Substitutions in an antibody Fv directed at an archaeal DUF4258 domain-containing protein

Target sequence: MNKDIQFTKHASNMLKERKLTRKLIIDSIKTPDFREDGDGGIWYAIKKVGPRFLRVVISGKKKPYKVVTIYYDRRLRILNGKKETKK

Starting Fv sequence: VH: EVQLLQSGAELVRPGALVKLSCKASGFTKPIKGPHWVKQRPEQGLEWFGWIYFRMGKTIYDPKFQGKASITADTSSNTAYLQLSSLTSEDTAVYYCAGVLPESDALGYWGQGTSVTVSS VL: DVLMTQTPLSLPVSLGDQASISCRSSQSVLDEDDENYLEWYLQKPGQSPKLLIYKVSERASGVPDRFSGSGSGTDFTLKISRVEAEDLGVYYCFQEGEGYDTFGGGTKLEIK

The site combines a helical stretch, R74 to L79, with a strand carrying F34 to D39 and nearby residues such as R18, Y44 and Y71. Antibody residues are prefixed HC (heavy chain) or LC (light chain), and unprefixed residues belong to the target. Numbering runs sequentially along each chain. All structures and binding effects are predictions from modelled interfaces, not measurements. Each round is compared with the parent sequence, the best design up to that point.

Round 1, HC P30->T/HC M55->F, is predicted to leave binding about the same. HC 30 in CDR-H1 makes no consistent contact as either residue. In CDR-H2, phenylalanine keeps the methionine's contact with F34 and also reaches L76, but the added hydrophobic contact brings no evident benefit. The parent sequence is retained.

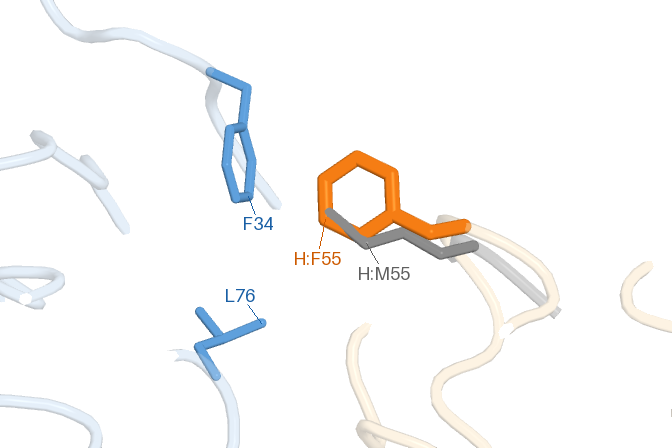
HC M55->F beside F34 and L76, with the old side chain in gray, the new one in orange and target residues in blue. Here and below, any dashes link polar atoms that lie close in one sampled model; the text goes by what most predictions agree on, which may be fewer bonds.

Round 2, HC W50->F/LC E96->D, is predicted to bind worse and is discarded. In the parent, HC W50 in CDR-H2 lies against R75 and L79, while LC E96 in CDR-L3 pairs with R75 and hydrogen-bonds to R74 through its backbone. Both replacements are smaller and may fall short of these partners, but the variant cannot be placed reliably on the target.

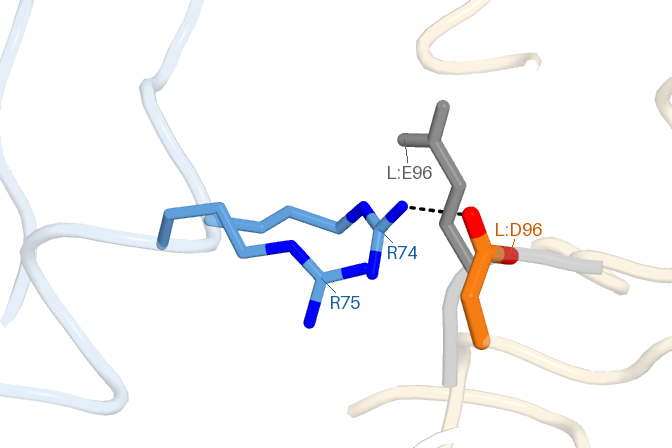
LC E96->D with R74 and R75.

Round 3, LC E98->L/LC G99->L, gives no clear predicted change. In CDR-L3, LC L98 gives up the salt bridge to R77 and only grazes R74, while LC L99 rests against K83 where glycine had brushed I78. The Fv repositions, gaining hydrogen bonds from HC E102 to H10 and T69 but losing CDR-H1 contacts with D39 and Y71. These changes may offset each other, and the parent stays.

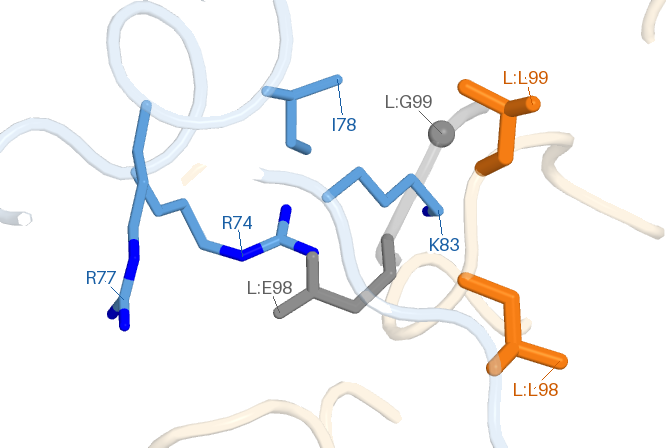
LC E98->L/LC G99->L with R74, R77, I78 and K83.

Round 4, HC F27->Y/LC F94->Y, is predicted to bind much like the parent, which is kept. Each substitution adds a hydroxyl to an aromatic ring. Contact with D39 loosens at HC 27 in CDR-H1, and LC 94 in CDR-L3 acquires a marginal contact with R75. Neither hydroxyl finds a hydrogen-bonding partner on the target.

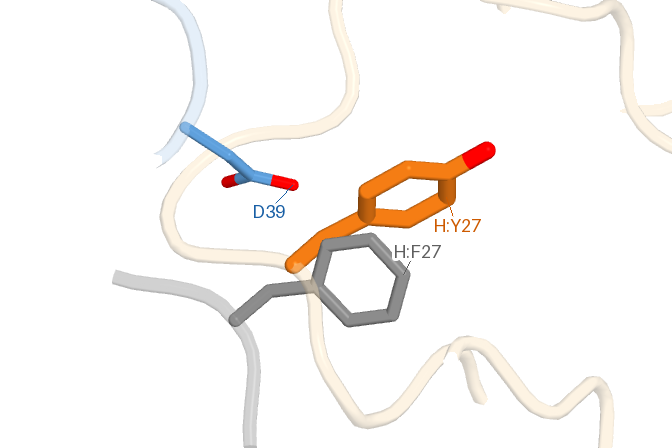
HC F27->Y next to D39.

Round 5, HC Y52->L/LC D101->Q, brings a predicted loss and is dropped. HC Y52 in CDR-H2 had hydrogen-bonded to E36 and lain against L76 and L79, and LC D101 in CDR-L3 had paired with R75. Leucine lacks the hydroxyl and glutamine the charge. With no dependable model of the complex, the loss cannot be assigned to either.

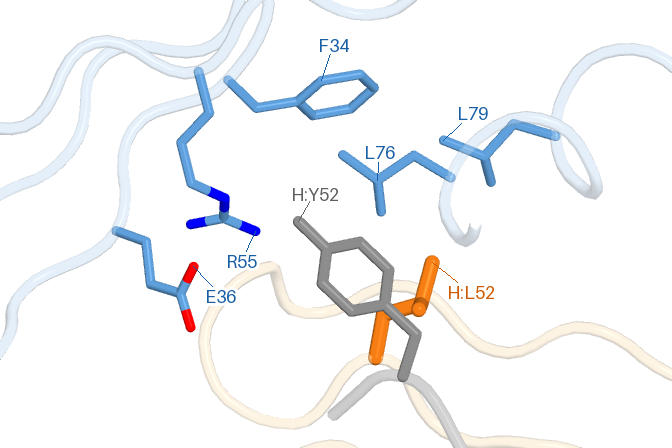
HC Y52->L among F34, E36, R55, L76 and L79.

Round 6, LC K55->Y/LC D101->Y, produces a large predicted gain and becomes the parent sequence. In CDR-L2, a lysine uncomfortably near the positive R18 becomes a neutral ring lying against R18 and Y71. LC Y101 trades the R75 salt bridge for contact with I78. The Fv settles differently, and LC E96 also lets go of R75. Relief of repulsion and new aromatic contacts plausibly help, although the shares of the two tyrosines are unresolved.

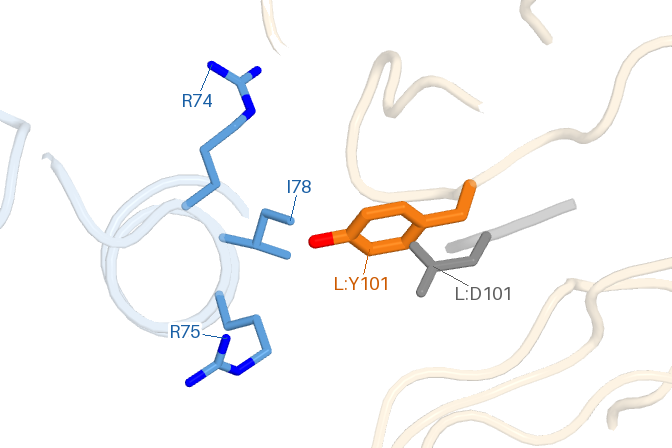
LC D101->Y with R74, R75 and I78.

Round 7, HC V99->E, is predicted to bind far better and is carried forward. The CDR-H3 valine merely lay against R75, whereas glutamate forms a salt bridge with it, taking over that role from HC D104. The backbones of HC G33 and HC I51 now also hydrogen-bond to R75, and HC K32 pairs with D73. This single substitution appears to anchor the arginine in a polar pocket of the heavy chain.

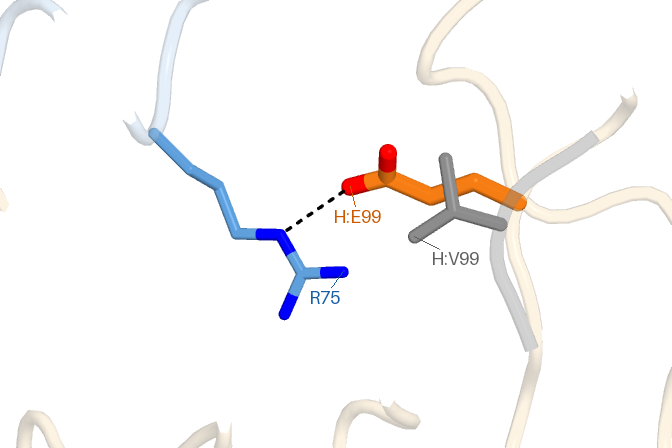
HC V99->E beside R75.

Round 8, HC Y52->H/LC E96->R, leads to a large predicted loss and is set aside. Histidine keeps the hydrogen bond to E36 but loses the tyrosine's bond to R55 and its contact with L76. LC E96, by now paired with R77 and touching I78, becomes an arginine that scarcely reaches R74. The Fv moves, and HC G33 releases R75. Charge reversal beside an arginine-rich helix is a plausible cause, though the smaller ring may contribute.

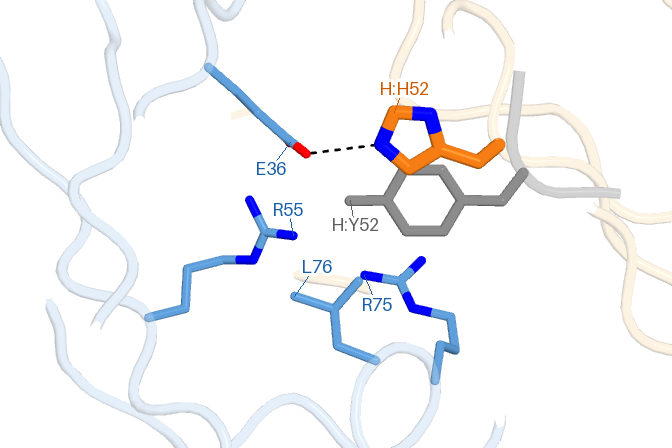
HC Y52->H with E36, R55, R75 and L76.

Round 9, LC E35->D, is predicted to bind much worse, so glutamate stays. This CDR-L1 residue has no persistent contact in the current parent, and aspartate actually gains a salt bridge with R18. Elsewhere, HC W50 loses I78 and LC Y37 loses its backbone hydrogen bond to R74. These contacts do not readily explain so large an effect, but they show that an added salt bridge need not improve a design.

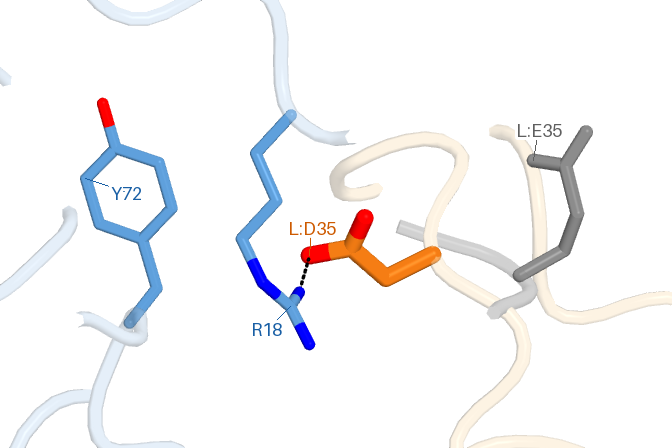
LC E35->D near R18 and Y72.

Round 10, HC P101->K/HC E102->F, yields a predicted gain and becomes the parent sequence. Both positions lie in CDR-H3. HC 101 hydrogen-bonds to Y44 through its backbone before and after. At HC 102, a glutamate that only skimmed V57, T69 and Y71 becomes a ring seated against I42, V57, V68 and T69. This largely nonpolar strand surface should suit phenylalanine better than a charge, although the substitution is not tested alone.

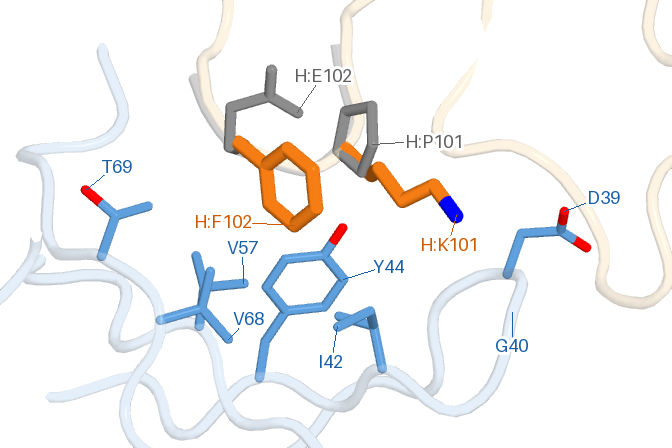
HC P101->K/HC E102->F with D39, G40, I42, Y44, V57, V68 and T69.

Round 11, HC G33->I/LC Y101->D, is predicted to bind far worse and is not kept. In CDR-H1, isoleucine presses against R75 in place of the glycine's backbone hydrogen bond. LC D101 regains its original salt bridge to R75, replacing light tyrosine contacts with R74, R75 and I78. The Fv reorients, and HC K32 and HC H35 lose hold of R75. Either substitution could be disturbing the pocket.

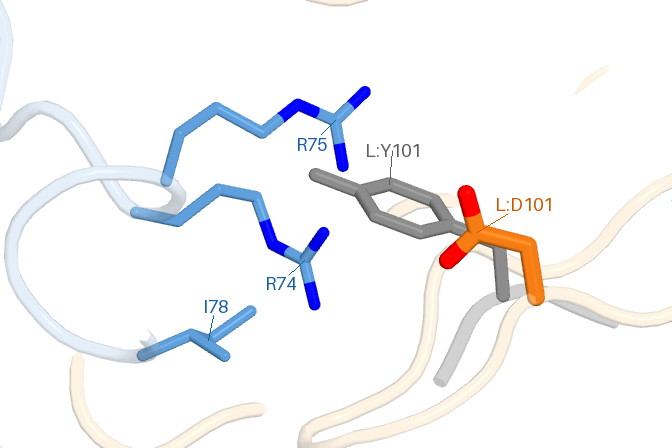
LC Y101->D with R74, R75 and I78.

Round 12, HC K101->P/LC Y101->D, results in a large predicted loss, and the parent stands. Proline preserves the backbone bond to Y44, while aspartate again pairs with R75. The binding geometry changes, and HC K32 parts from both D73 and R75. The shared outcome with round 11 suggests that an acid at LC 101 competes with the heavy-chain pocket for R75, though neither round isolates it.

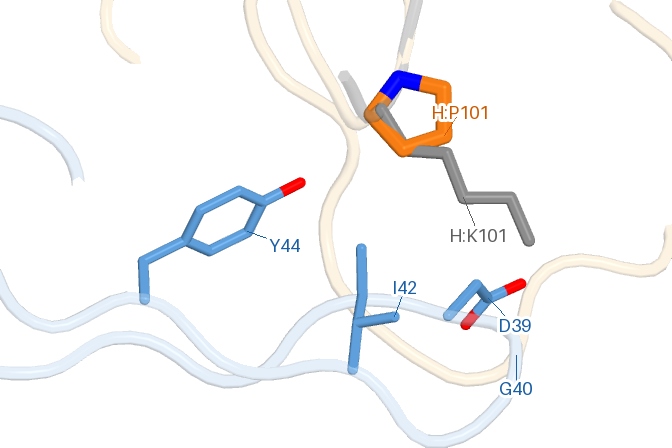
HC K101->P with D39, G40, I42 and Y44.

Round 13, HC G33->P/HC D104->S, is predicted to bind much worse and is discarded. Proline keeps a backbone hydrogen bond to R75 but constrains CDR-H1, where HC F27 and HC T28 lose D39. In CDR-H3, serine bonds to the backbones of Y72 and R74 but lacks the aspartate's salt bridge to R74 and contact with Y71. Loop distortion, the missing charge or both may be responsible.

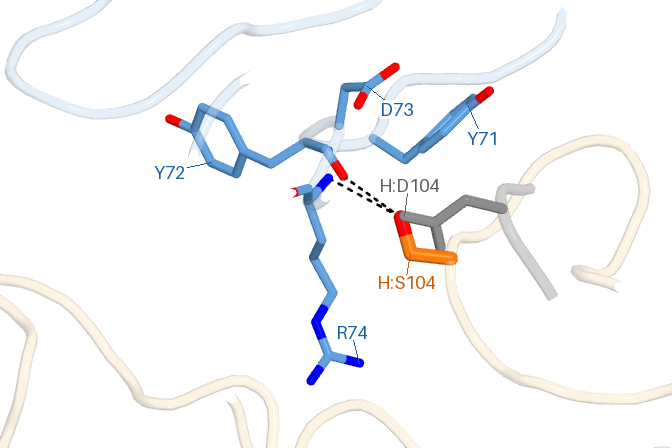
HC D104->S with Y71, Y72, D73 and R74.

Round 14, HC I59->V, makes little predicted difference. The shorter CDR-H2 side chain still meets K82 but no longer reaches I78 or L79. Those contacts seem dispensable, perhaps because HC W50 also covers both residues in the parent. Isoleucine is retained.

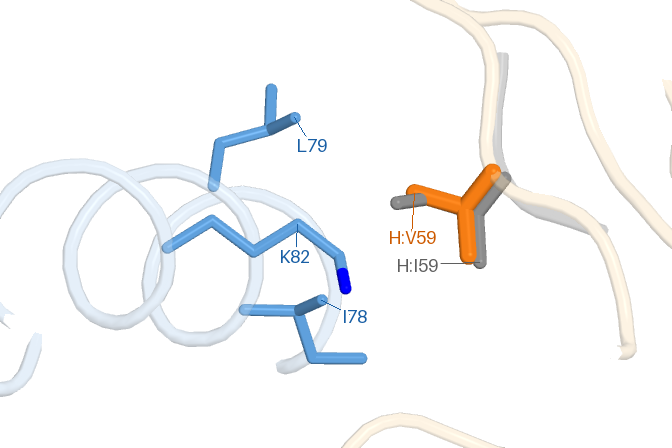
HC I59->V with I78, L79 and K82.

Round 15, LC D34->G/LC Y37->R, gives a large predicted loss and is dropped. Both substitutions make CDR-L1 more positive. Glycine removes a salt bridge with K19. Arginine keeps the tyrosine's hydrogen bond to the Y72 backbone, but sets a positive charge against R74 and loses the backbone bond to that residue. HC K32 also leaves D73 and R75. Poorer charge complementarity is a likely explanation.

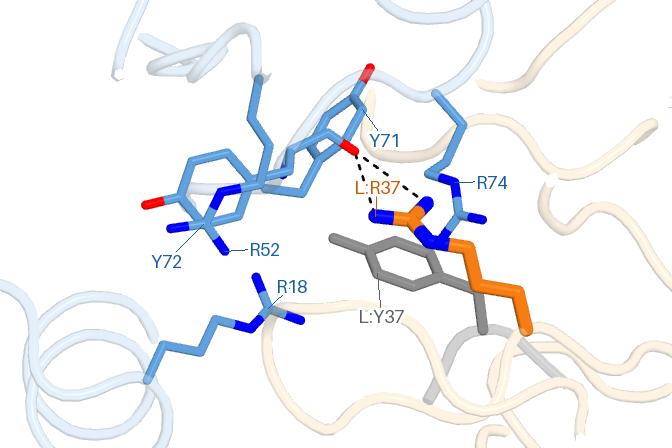
LC Y37->R with R18, R52, Y71, Y72 and R74.

Round 16, LC D31->N, is predicted to be about neutral, and the parent is unchanged. The amide gives up a CDR-L1 salt bridge to R52 and makes no lasting contact. In the parent, LC D33 and LC E35 also pair with R52, which may make this charge redundant.

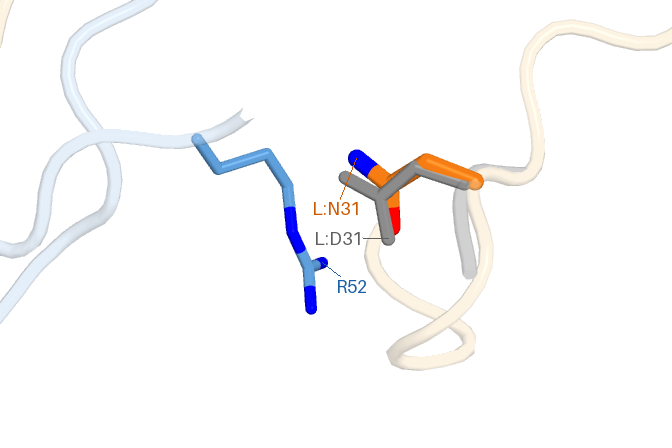
LC D31->N near R52.

Round 17, HC G33->L, is predicted to bind far worse, so glycine stays. Leucine lies against R75, but the backbone bonds from HC 33 and HC I51 to that arginine disappear, as does its contact with HC H35. Here the position is tested alone. Together with the isoleucine and proline variants, the result suggests that the pocket depends on glycine's small size or backbone freedom.

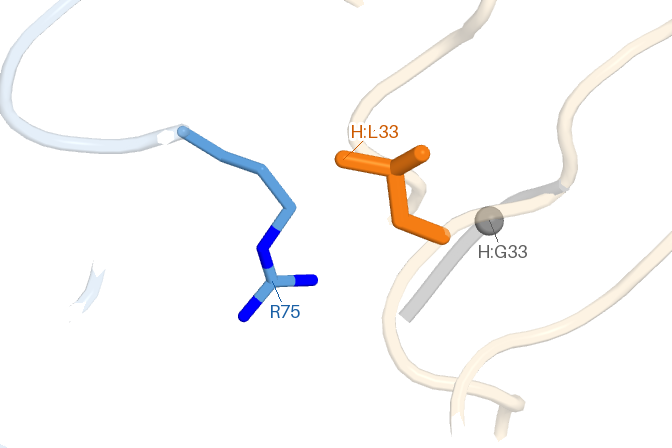
HC G33->L beside R75.

The best design is that of round 10, combining HC V99->E/HC P101->K/HC E102->F with LC K55->Y/LC D101->Y. It has a confidently modelled interface and is predicted to bind far better than the starting Fv.

Final Fv sequence: VH: EVQLLQSGAELVRPGALVKLSCKASGFTKPIKGPHWVKQRPEQGLEWFGWIYFRMGKTIYDPKFQGKASITADTSSNTAYLQLSSLTSEDTAVYYCAGELKFSDALGYWGQGTSVTVSS VL: DVLMTQTPLSLPVSLGDQASISCRSSQSVLDEDDENYLEWYLQKPGQSPKLLIYYVSERASGVPDRFSGSGSGTDFTLKISRVEAEDLGVYYCFQEGEGYYTFGGGTKLEIK

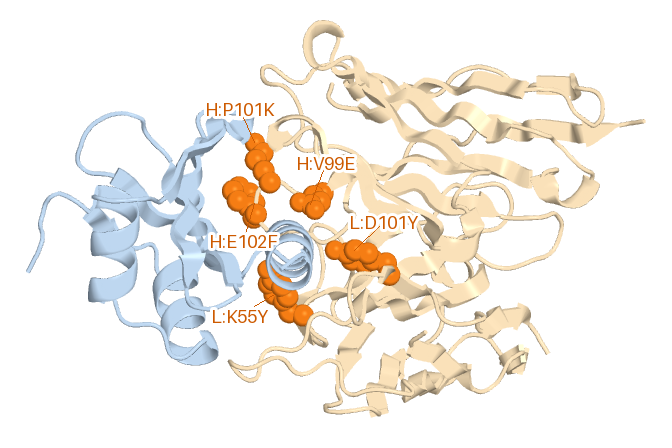
The final complex, with the target in pale blue, the Fv in pale orange and side chains that differ from the start as orange spheres.

The predictions favor a binder organized around R75, with glutamate at HC 99 to pair with it, glycine at HC 33 to leave it room, and HC H35 and HC W50 alongside. Single substitutions support the first two choices directly. With less certainty, because they were changed in pairs, the predictions favor acids at HC 104 and LC 96 for R74 and R77, phenylalanine at HC 102 for the nonpolar patch around I42 and V57, and tyrosines at HC 52, LC 37, LC 55 and LC 101. HC I59 and LC D31 tolerate conservative replacement.

The modelled results argue against bulk at HC 33, shortening LC E35, and positive light-chain residues facing R18, R74 or R77. Although this surface is rich in arginine, the placement of an acid matters: both variants restoring aspartate at LC 101 gain a salt bridge to R75 and are still predicted to bind far worse.